The target was a NUDIX domain-containing protein from Bacillales: MYVNARAIIERTNNDNDQVEVLMQVRNKPNEAKALEFPGGRLEEYESIEQALVREVFEETGLKVKYIIDNTNKQIHINNQIELETLSPYFVYQTTKGPIDSIGFIFRCEVEDYEAYSSDEAYGHRWIEVKELEQMFQENVDQFDWLTQGIINHYLHIRN

The starting design was a minibinder of 78 residues: NEEEIKAQIHATKKQILAHGKIRRGLKKQLNEALFGDKGRDEDEIASLERQIAEVEAIIAELDAKDERLLAELAAVRQ

Modelled complex:
């Protein structure tokens, strides 16, 4: 089973107060170009939060400023054993499909910077949530199969 | 120029990621030394802790360099 962390990176457009999310294009040789959220697999001895921050940095060049609503994280240490507890925004799991995977979704904001535009391999862009909803309804296949389910849930719980 | 600054930012971010990977590998070794089946070797544990601290210092320097380059890029774009 693959374990993943993925970021719904939000910002508010100060000109019109619309929430935008950062999306990217998966650039893999054997896959059609499809929109996705930044994220990826946890590595050995990497916490979920560390993986989230690393994947966002690796794929976008942006630093996570904070995770939205992450005030209930706790760390318990006893006999040098460390247990971290936190609440993701939501969890997804492939219950039937090509990849046996579970993932943890976090809403987060990034530092206000646009320096990673030179990595054209990922095609990063900010999309208003209202536009995202229209894109999802008009042509769901412009998103990869995993991202389709994430968007569906995200739009549902924002109502 | 802007393109040179972007290239330095890219290289710096790659170095941060590369040292992050080294740090995770050292943390794995430390965890095995602390909790593995072969009794504890306190010299090995101390050595791994020093190596982790050294890599963390390198990452901190690279993070500072990345911040300076990002500020320089913003200034050039004005």

The site centered on a target helix carrying V53, R54, F57 and E58. On one flank lay an acidic loop, E43 to E46, together with Q80 and I81, and on the other lay G61, K63 and the loop from Y113 to D119. The binder's first helix ran across this surface, placing its K13, I16 and L17 against target F57, its R24, K28 and N31 against the acidic loop, and its F35 against target Q80 and I81. The second helix reached target K63 and Y113.

All structures and outcomes described here were predicted by computation, and none was measured. Each trial made one or more swaps in the parent, meaning the best binder design up to that point.

## Trial 1: Position 75

For binding to the target, A to E at position 75 was predicted to be neutral. Neither side chain made steady contact with the target from this spot near the end of the second helix, so the added charge had no evident partner. The parent was kept.

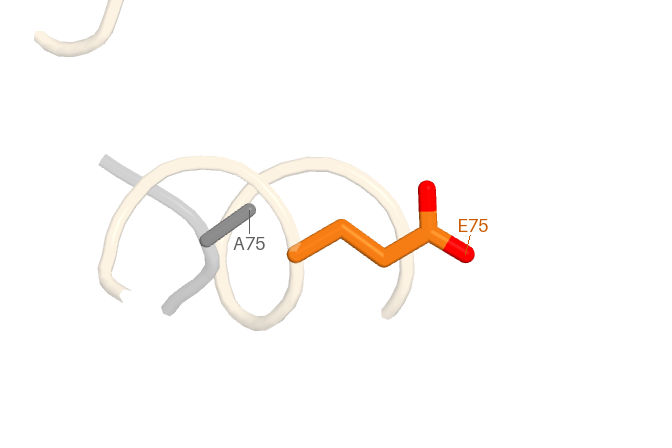
A to E at binder position 75, with the old side chain gray and the new one orange; target residues, blue in close-ups, were too distant to draw. These views use one predicted model apiece and draw its polar contacts as dashes; the description keeps to bonds found in a majority of the models.

## Trial 2: Positions 6, 16 and 23

Following K to Y at position 6, I to T at position 16 and R to H at position 23, the target was expected to be bound less well than by the parent. Within the binder's first helix, Y6 gained packing against target Y113, but T16 lost the contact with target F57, and H23 lost a glancing touch on target Q50. The smaller, more polar threonine may have covered the aromatic ring poorly, although no swap was isolated. All three were discarded.

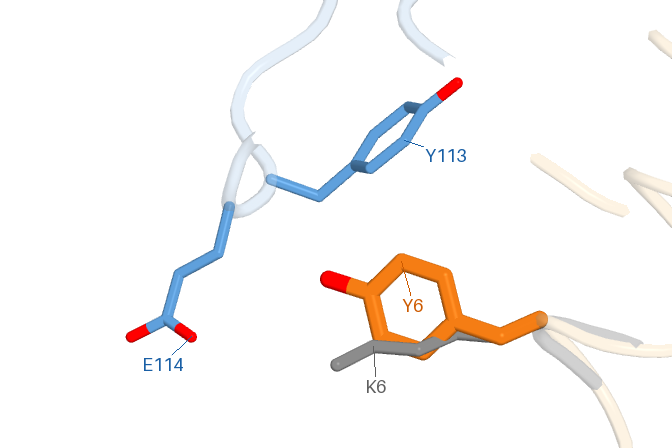
K to Y at binder position 6 beside target Y113 and E114, with the old binder overlaid on the new pose.

## Trial 3: Position 20

Once G to W at position 20 was introduced, the predicted interaction strengthened. Glycine had offered no steady contact from this part of the first helix, whereas tryptophan lay against target V53, R54 and F57. Its broad ring probably filled vacant space over the target helix, outweighing a lost salt bridge between binder E67 and target K63. This design became the parent.

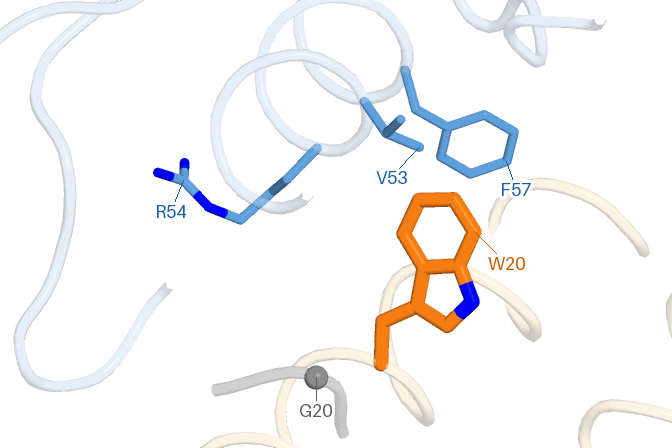
G to W at binder position 20, with target V53, R54 and F57.

## Trial 4: Position 20

In the model, W to K at position 20 strongly disfavored complex formation. Lysine retained none of the packing against target V53, R54 and F57. A flexible, charged chain was presumably a poor substitute for a flat ring, especially near the positive charge of target R54. The parent kept its tryptophan.

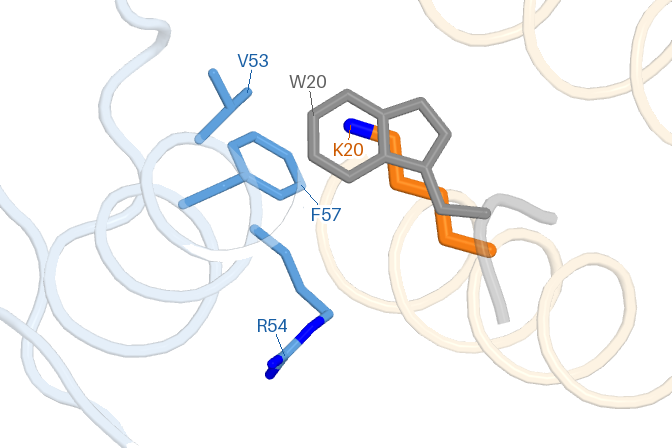
W to K at binder position 20, with target V53, R54 and F57.

## Trial 5: Position 34

The swap of L to I at position 34 was neutral for predicted binding. Both residues only grazed target Q80 from late in the first helix, so exchanging one nonpolar isomer for the other altered little at the interface. The parent was retained.

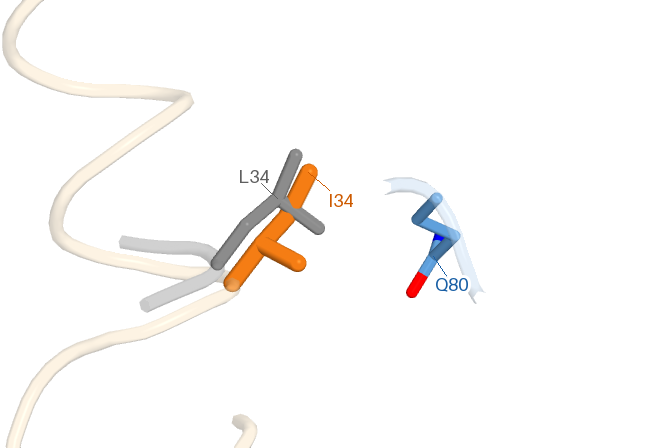
L to I at binder position 34, with target Q80.

## Trial 6: Positions 6, 17 and 31

After K to Y at position 6, L to R at position 17 and N to Y at position 31, the target was expected to be bound far less well than by the parent. The variant could not be placed reliably on the target, leaving its contacts unknown. In the parent, K6 had formed a salt bridge with target E114, L17 had rested on target F57 and E58, and N31 had hydrogen-bonded to target Y45. Burying a charge at position 17 was one plausible cause, but any of these swaps could have contributed. None was kept.

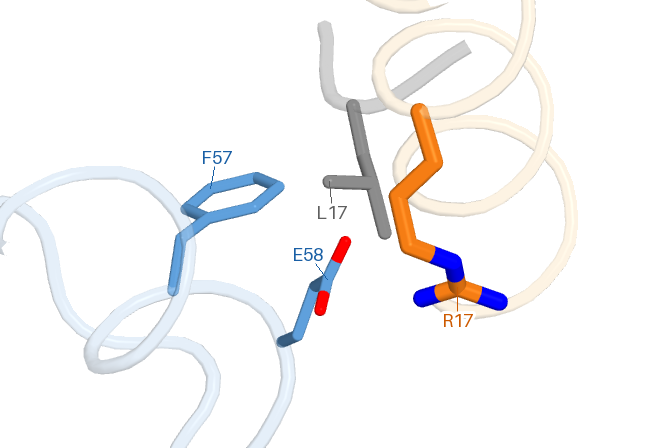
L to R at binder position 17, with target F57 and E58.

## Trial 7: Position 17

With L to F at position 17 in place, the modelled interaction weakened sharply. Leucine had contacted target F57 and E58, while phenylalanine met target R54 and F57. Binder W20 lost its contact with target F57, and binder D63 its salt bridge to target K63. The larger ring may have crowded the tryptophan one helical turn away, suggesting that shape mattered here as well as hydrophobicity. Leucine stayed.

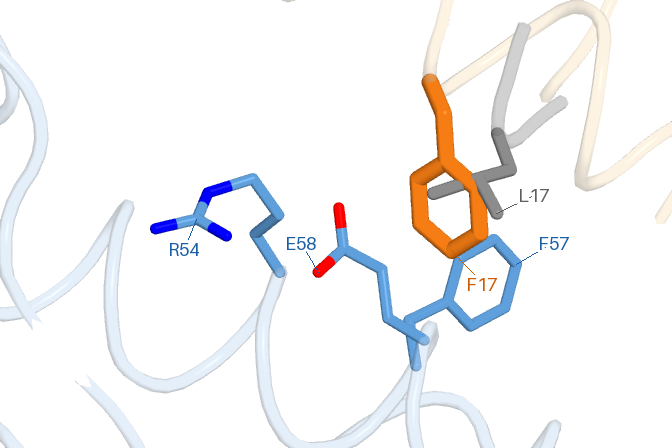
L to F at binder position 17, with target R54, F57 and E58.

## Trial 8: Positions 9, 17 and 34

Together, I to M at position 9, L to V at position 17 and L to M at position 34 were predicted to disfavor complex formation. Binder M9 lost the packing on target Y113, V17 still reached target F57 and E58, and M34 settled against target Q80. The salt bridge from binder D63 to target K63 also disappeared. Valine, shorter and less suited to helices than leucine, may have fitted less well, but its effect could not be separated from the others. The parent stood.

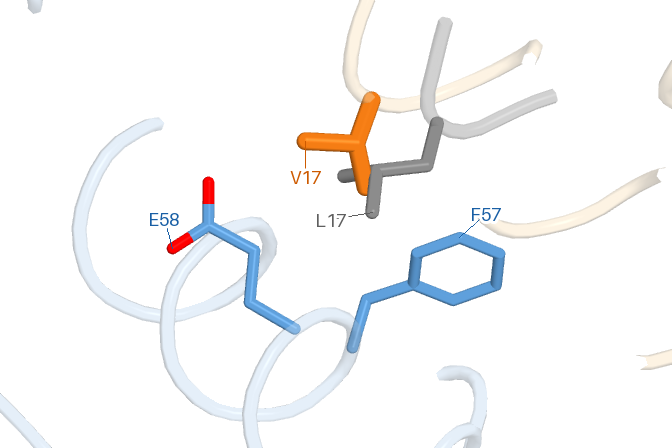
L to V at binder position 17, with target F57 and E58.

## Trial 9: Position 13

For computed binding, K to M at position 13 was beneficial. Lysine had touched target F57, Y113 and Y116 and paired with target E111, whereas methionine retained only F57. The binder shifted, bringing its H10, L17 and W20 against target F57, R54 and Q50, respectively, while its I16, L17 and W20 left target F57, E58 and R54. An uncharged chain may have suited the aromatic surface better, though the contacts alone did not explain the gain. This design, carrying M13 and W20, became the parent.

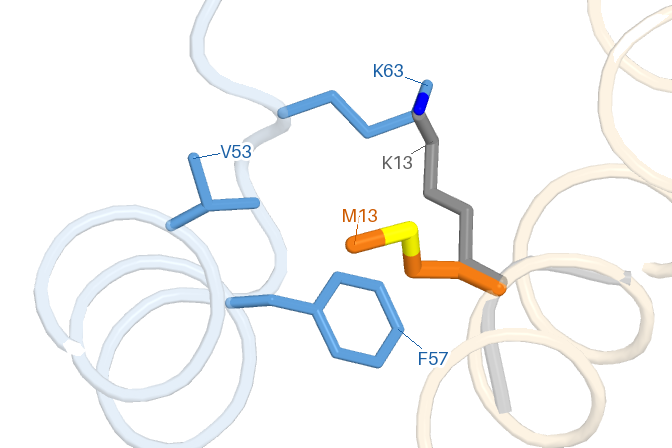
K to M at binder position 13 beside target V53, F57 and K63, with the old binder overlaid on the new pose.

## Trial 10: Position 24

Following R to Y at position 24, predicted binding was far poorer than the parent's. From the first helix, arginine had lain against target E43, Y45 and E46 and formed salt bridges with both glutamates. Tyrosine touched target E46 and Q50 but supplied no positive charge. Losing the ion pairs apparently cost much more than was gained by removing a like charge near target R54. The swap was dropped.

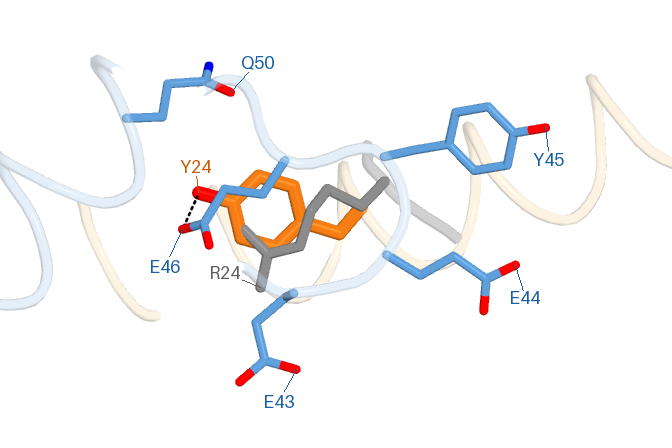
R to Y at binder position 24, with target E43, E44, Y45, E46 and Q50.

## Trial 11: Position 66

Once D to Y at position 66 was introduced, the predicted interaction remained about as strong. The second helix traded a salt bridge with target K63 for packing on target F57 and K63 and a hydrogen bond to the backbone of target G61. The pose shifted too, reversing the contact changes at binder positions 10, 16, 17 and 20 seen in trial 9. Gains and losses seemed to cancel, and the parent was kept.

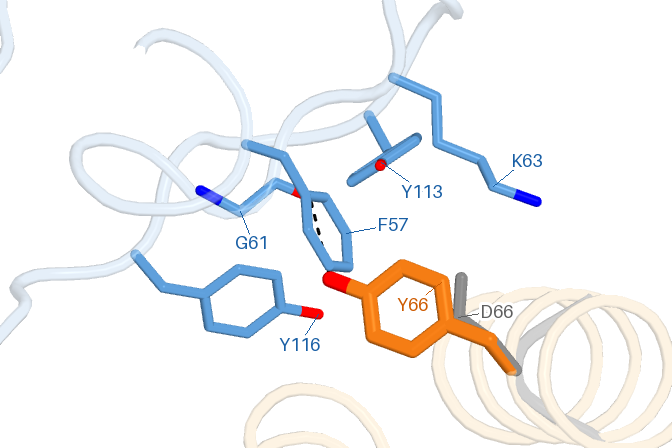
D to Y at binder position 66 beside target F57, G61, K63, Y113 and Y116, with the old binder overlaid on the new pose.

## Trial 12: Position 49

In the model, E to M at position 49 left complex formation essentially unaffected. A hydrogen bond from the second helix to target Q80 gave way to a faint touch, and binder L34 and F35 also drew away from Q80. Binder R24 lost its salt bridge to target E43, while binder K27 gained packing on target Y45, perhaps in compensation. The swap was not carried forward.

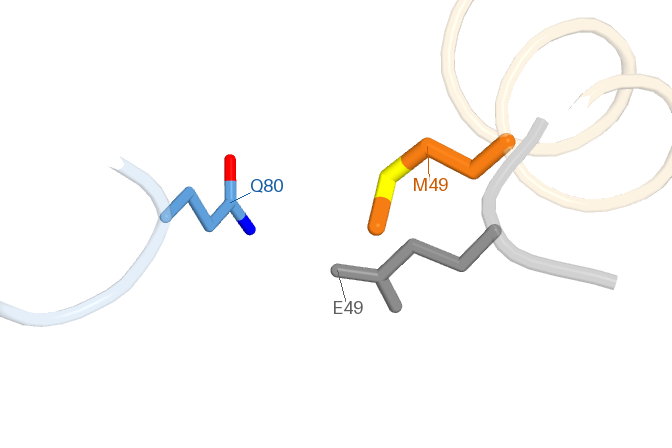
E to M at binder position 49, with target Q80.

## Trial 13: Position 35

For binding to the target, F to H at position 35 was computed to be neutral. Phenylalanine had rested on target Q80 and I81, but the more polar histidine found no steady contact, and binder L34 also left target Q80. Packing at this end of the first helix thus appeared to contribute little. The parent remained.

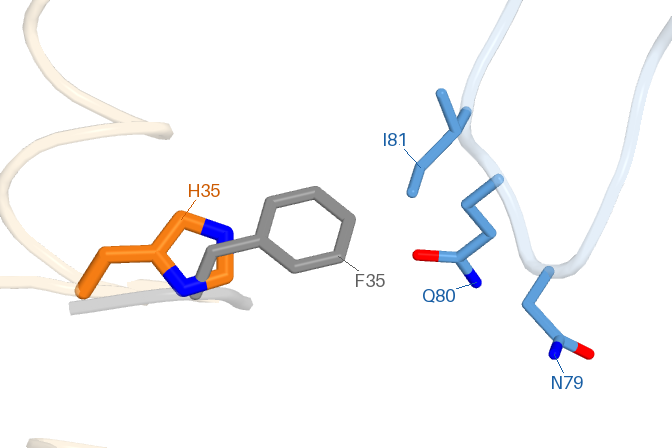
F to H at binder position 35, with target N79, Q80 and I81.

## Trial 14: Position 14

After K to I at position 14, the target was expected to be bound about as well as by the parent. Both side chains reached target F57 from the first helix, and the hydrocarbon stem of lysine probably served much as isoleucine did. Lysine was retained.

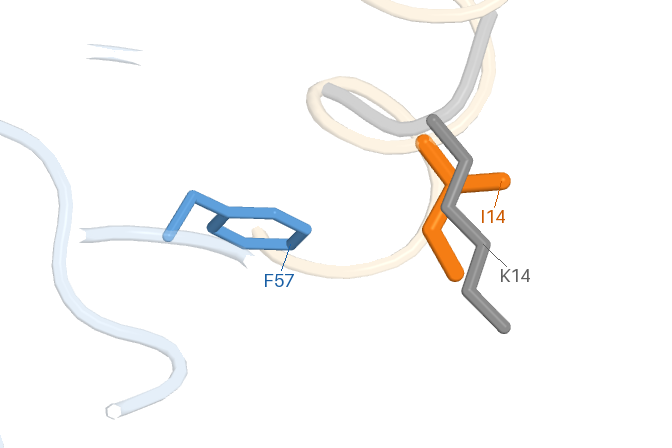
K to I at binder position 14, with target F57.

## Trial 15: Positions 9, 20 and 35

When I to N at position 9, W to A at position 20 and F to M at position 35 were introduced, the modelled interaction weakened. Binder N9 gained a hydrogen bond to target K63, but A20 lost target Q50 and V53, and M35 lost target Q80 and I81. Earlier single swaps at positions 20 and 35 made the missing tryptophan the likeliest cause, although this trial did not isolate it. The set was discarded.

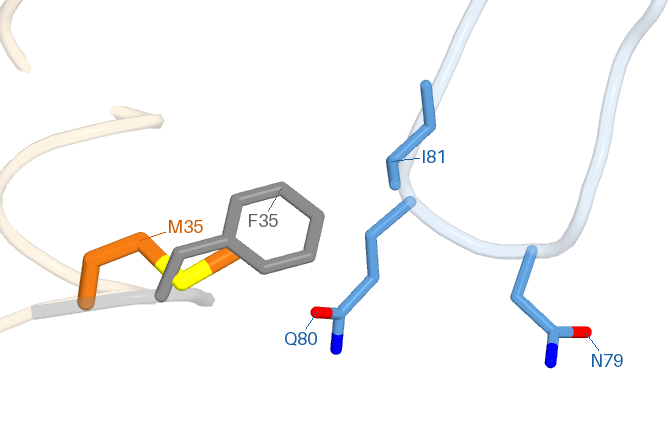
F to M at binder position 35, with target N79, Q80 and I81.

## Trial 16: Position 75

Repeated in the current parent, A to E at position 75 was predicted to leave complex formation about the same. Neither residue engaged the target, so the swaps adopted since trial 1 had evidently not drawn this position into the interface. Alanine stayed.

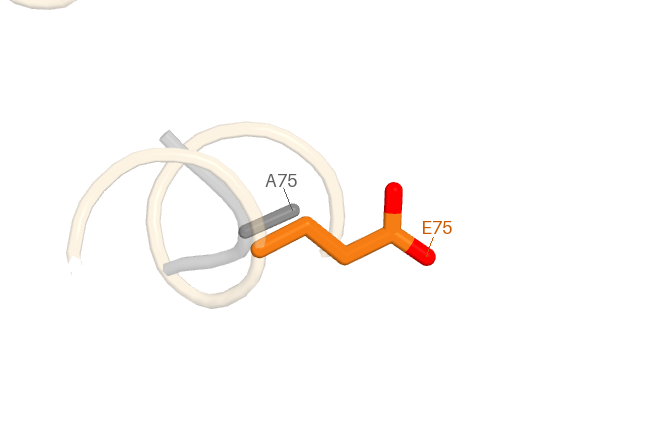
A to E at binder position 75, with no target residue near enough to draw.

## Trial 17: Position 20

The swap of W to P at position 20 was highly detrimental to predicted binding. The packing against target Q50 and V53 vanished. Proline also lacks the backbone hydrogen needed for regular helical bonding, so it may have distorted the helix that carried most of the interface. The parent was kept.

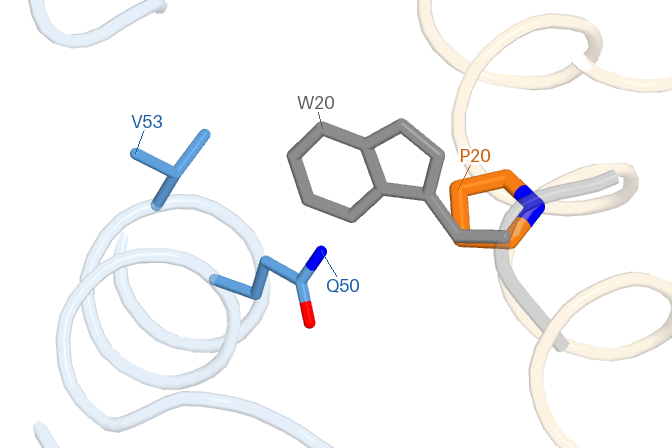
W to P at binder position 20, with target Q50 and V53.

## Trial 18: Position 24

Following R to H at position 24, the target was expected to be bound much more weakly than by the parent. Histidine touched target E46 and hydrogen-bonded to target Q50, but the salt bridges to target E43 and E46 were gone. Like tyrosine, the mostly uncharged histidine seemed unable to replace a long, positive side chain beside the acidic loop. Arginine stayed.

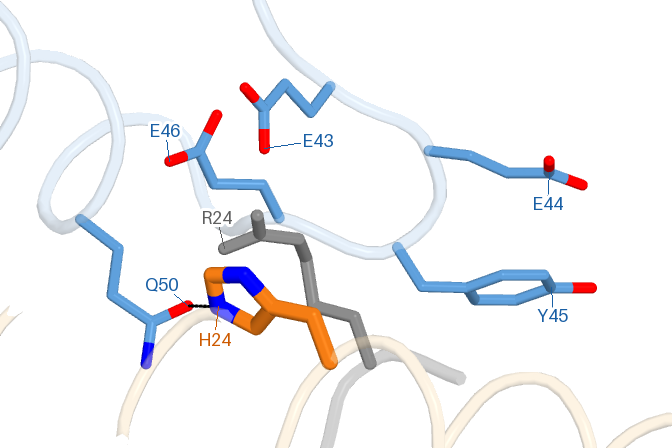
R to H at binder position 24, with target E43, E44, Y45, E46 and Q50.

## Trial 19: Positions 56, 63 and 66

Once E to D at position 56, D to N at position 63 and D to Y at position 66 were introduced, the predicted interaction strengthened. On the binder's second helix, position 56 made no steady contact before or after, while N63 formed a hydrogen bond to target K63 that the parent's aspartate had lacked. Binder Y66 again replaced a salt bridge with packing on target F57 and K63 and a hydrogen bond to the backbone of target G61.

The pose shifted, so that binder H10 left target F57 to hydrogen-bond with target S117 and D119, and binder M13 reached target S117. Binder L17 and W20 left target R54 and Q50, respectively. Because the tyrosine alone had been neutral, the gain appeared to require at least one of the other swaps, perhaps the asparagine acting with it around target K63. All three were adopted.

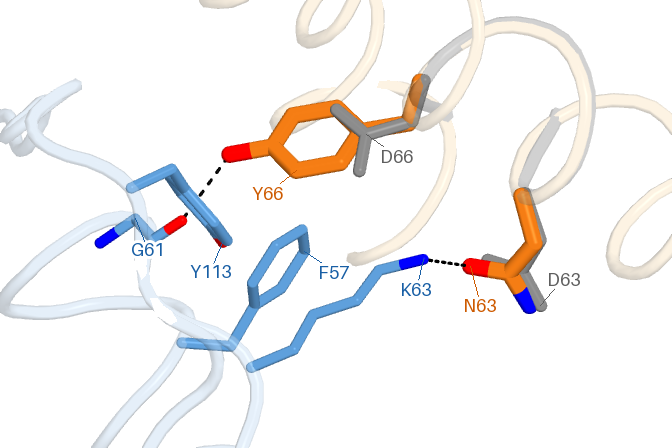
D to Y at binder position 66 and D to N at position 63 beside target F57, G61, K63 and Y113, with the old binder overlaid on the new pose.

## The resulting design

The best design overall had this sequence: NEEEIKAQIHATMKQILAHWKIRRGLKKQLNEALFGDKGRDEDEIASLERQIAEVDAIIAELNAKYERLLAELAAVRQ

It differed from the start by M13, W20, D56, N63 and Y66. Its predicted binding was far better, and its interface was modelled with confidence.

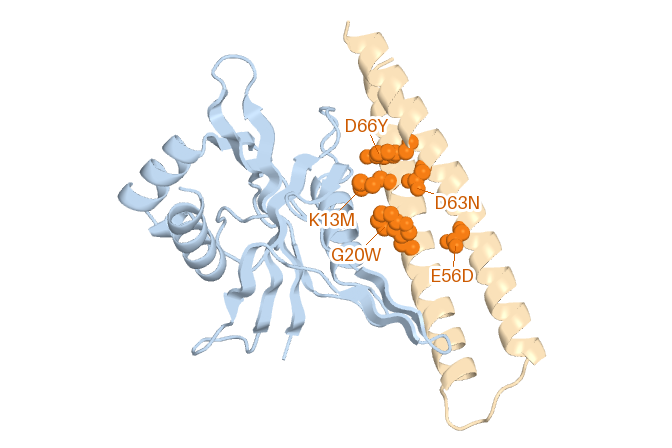
The whole final complex, with the target pale blue, the binder pale orange and the side chains that differed from the start as orange spheres.

The predictions favored a binder helix that covered target F57 and its neighbors with well-fitted nonpolar side chains: methionine at position 13, leucine at 17 and tryptophan at 20, probably supported by isoleucine at 16. They also favored arginine at binder position 24, facing the acidic loop. Binder K28 and N31 met target E44 and Y45 there, though neither was tested alone. On the second helix, binder N63 and Y66 near target K63 were favored as part of a set with D56.

The predictions tolerated the swaps tried at binder positions 14, 34, 35, 49 and 75. They argued against lysine, proline or a very small residue at 20, phenylalanine at 17, and uncharged rings in place of arginine at 24.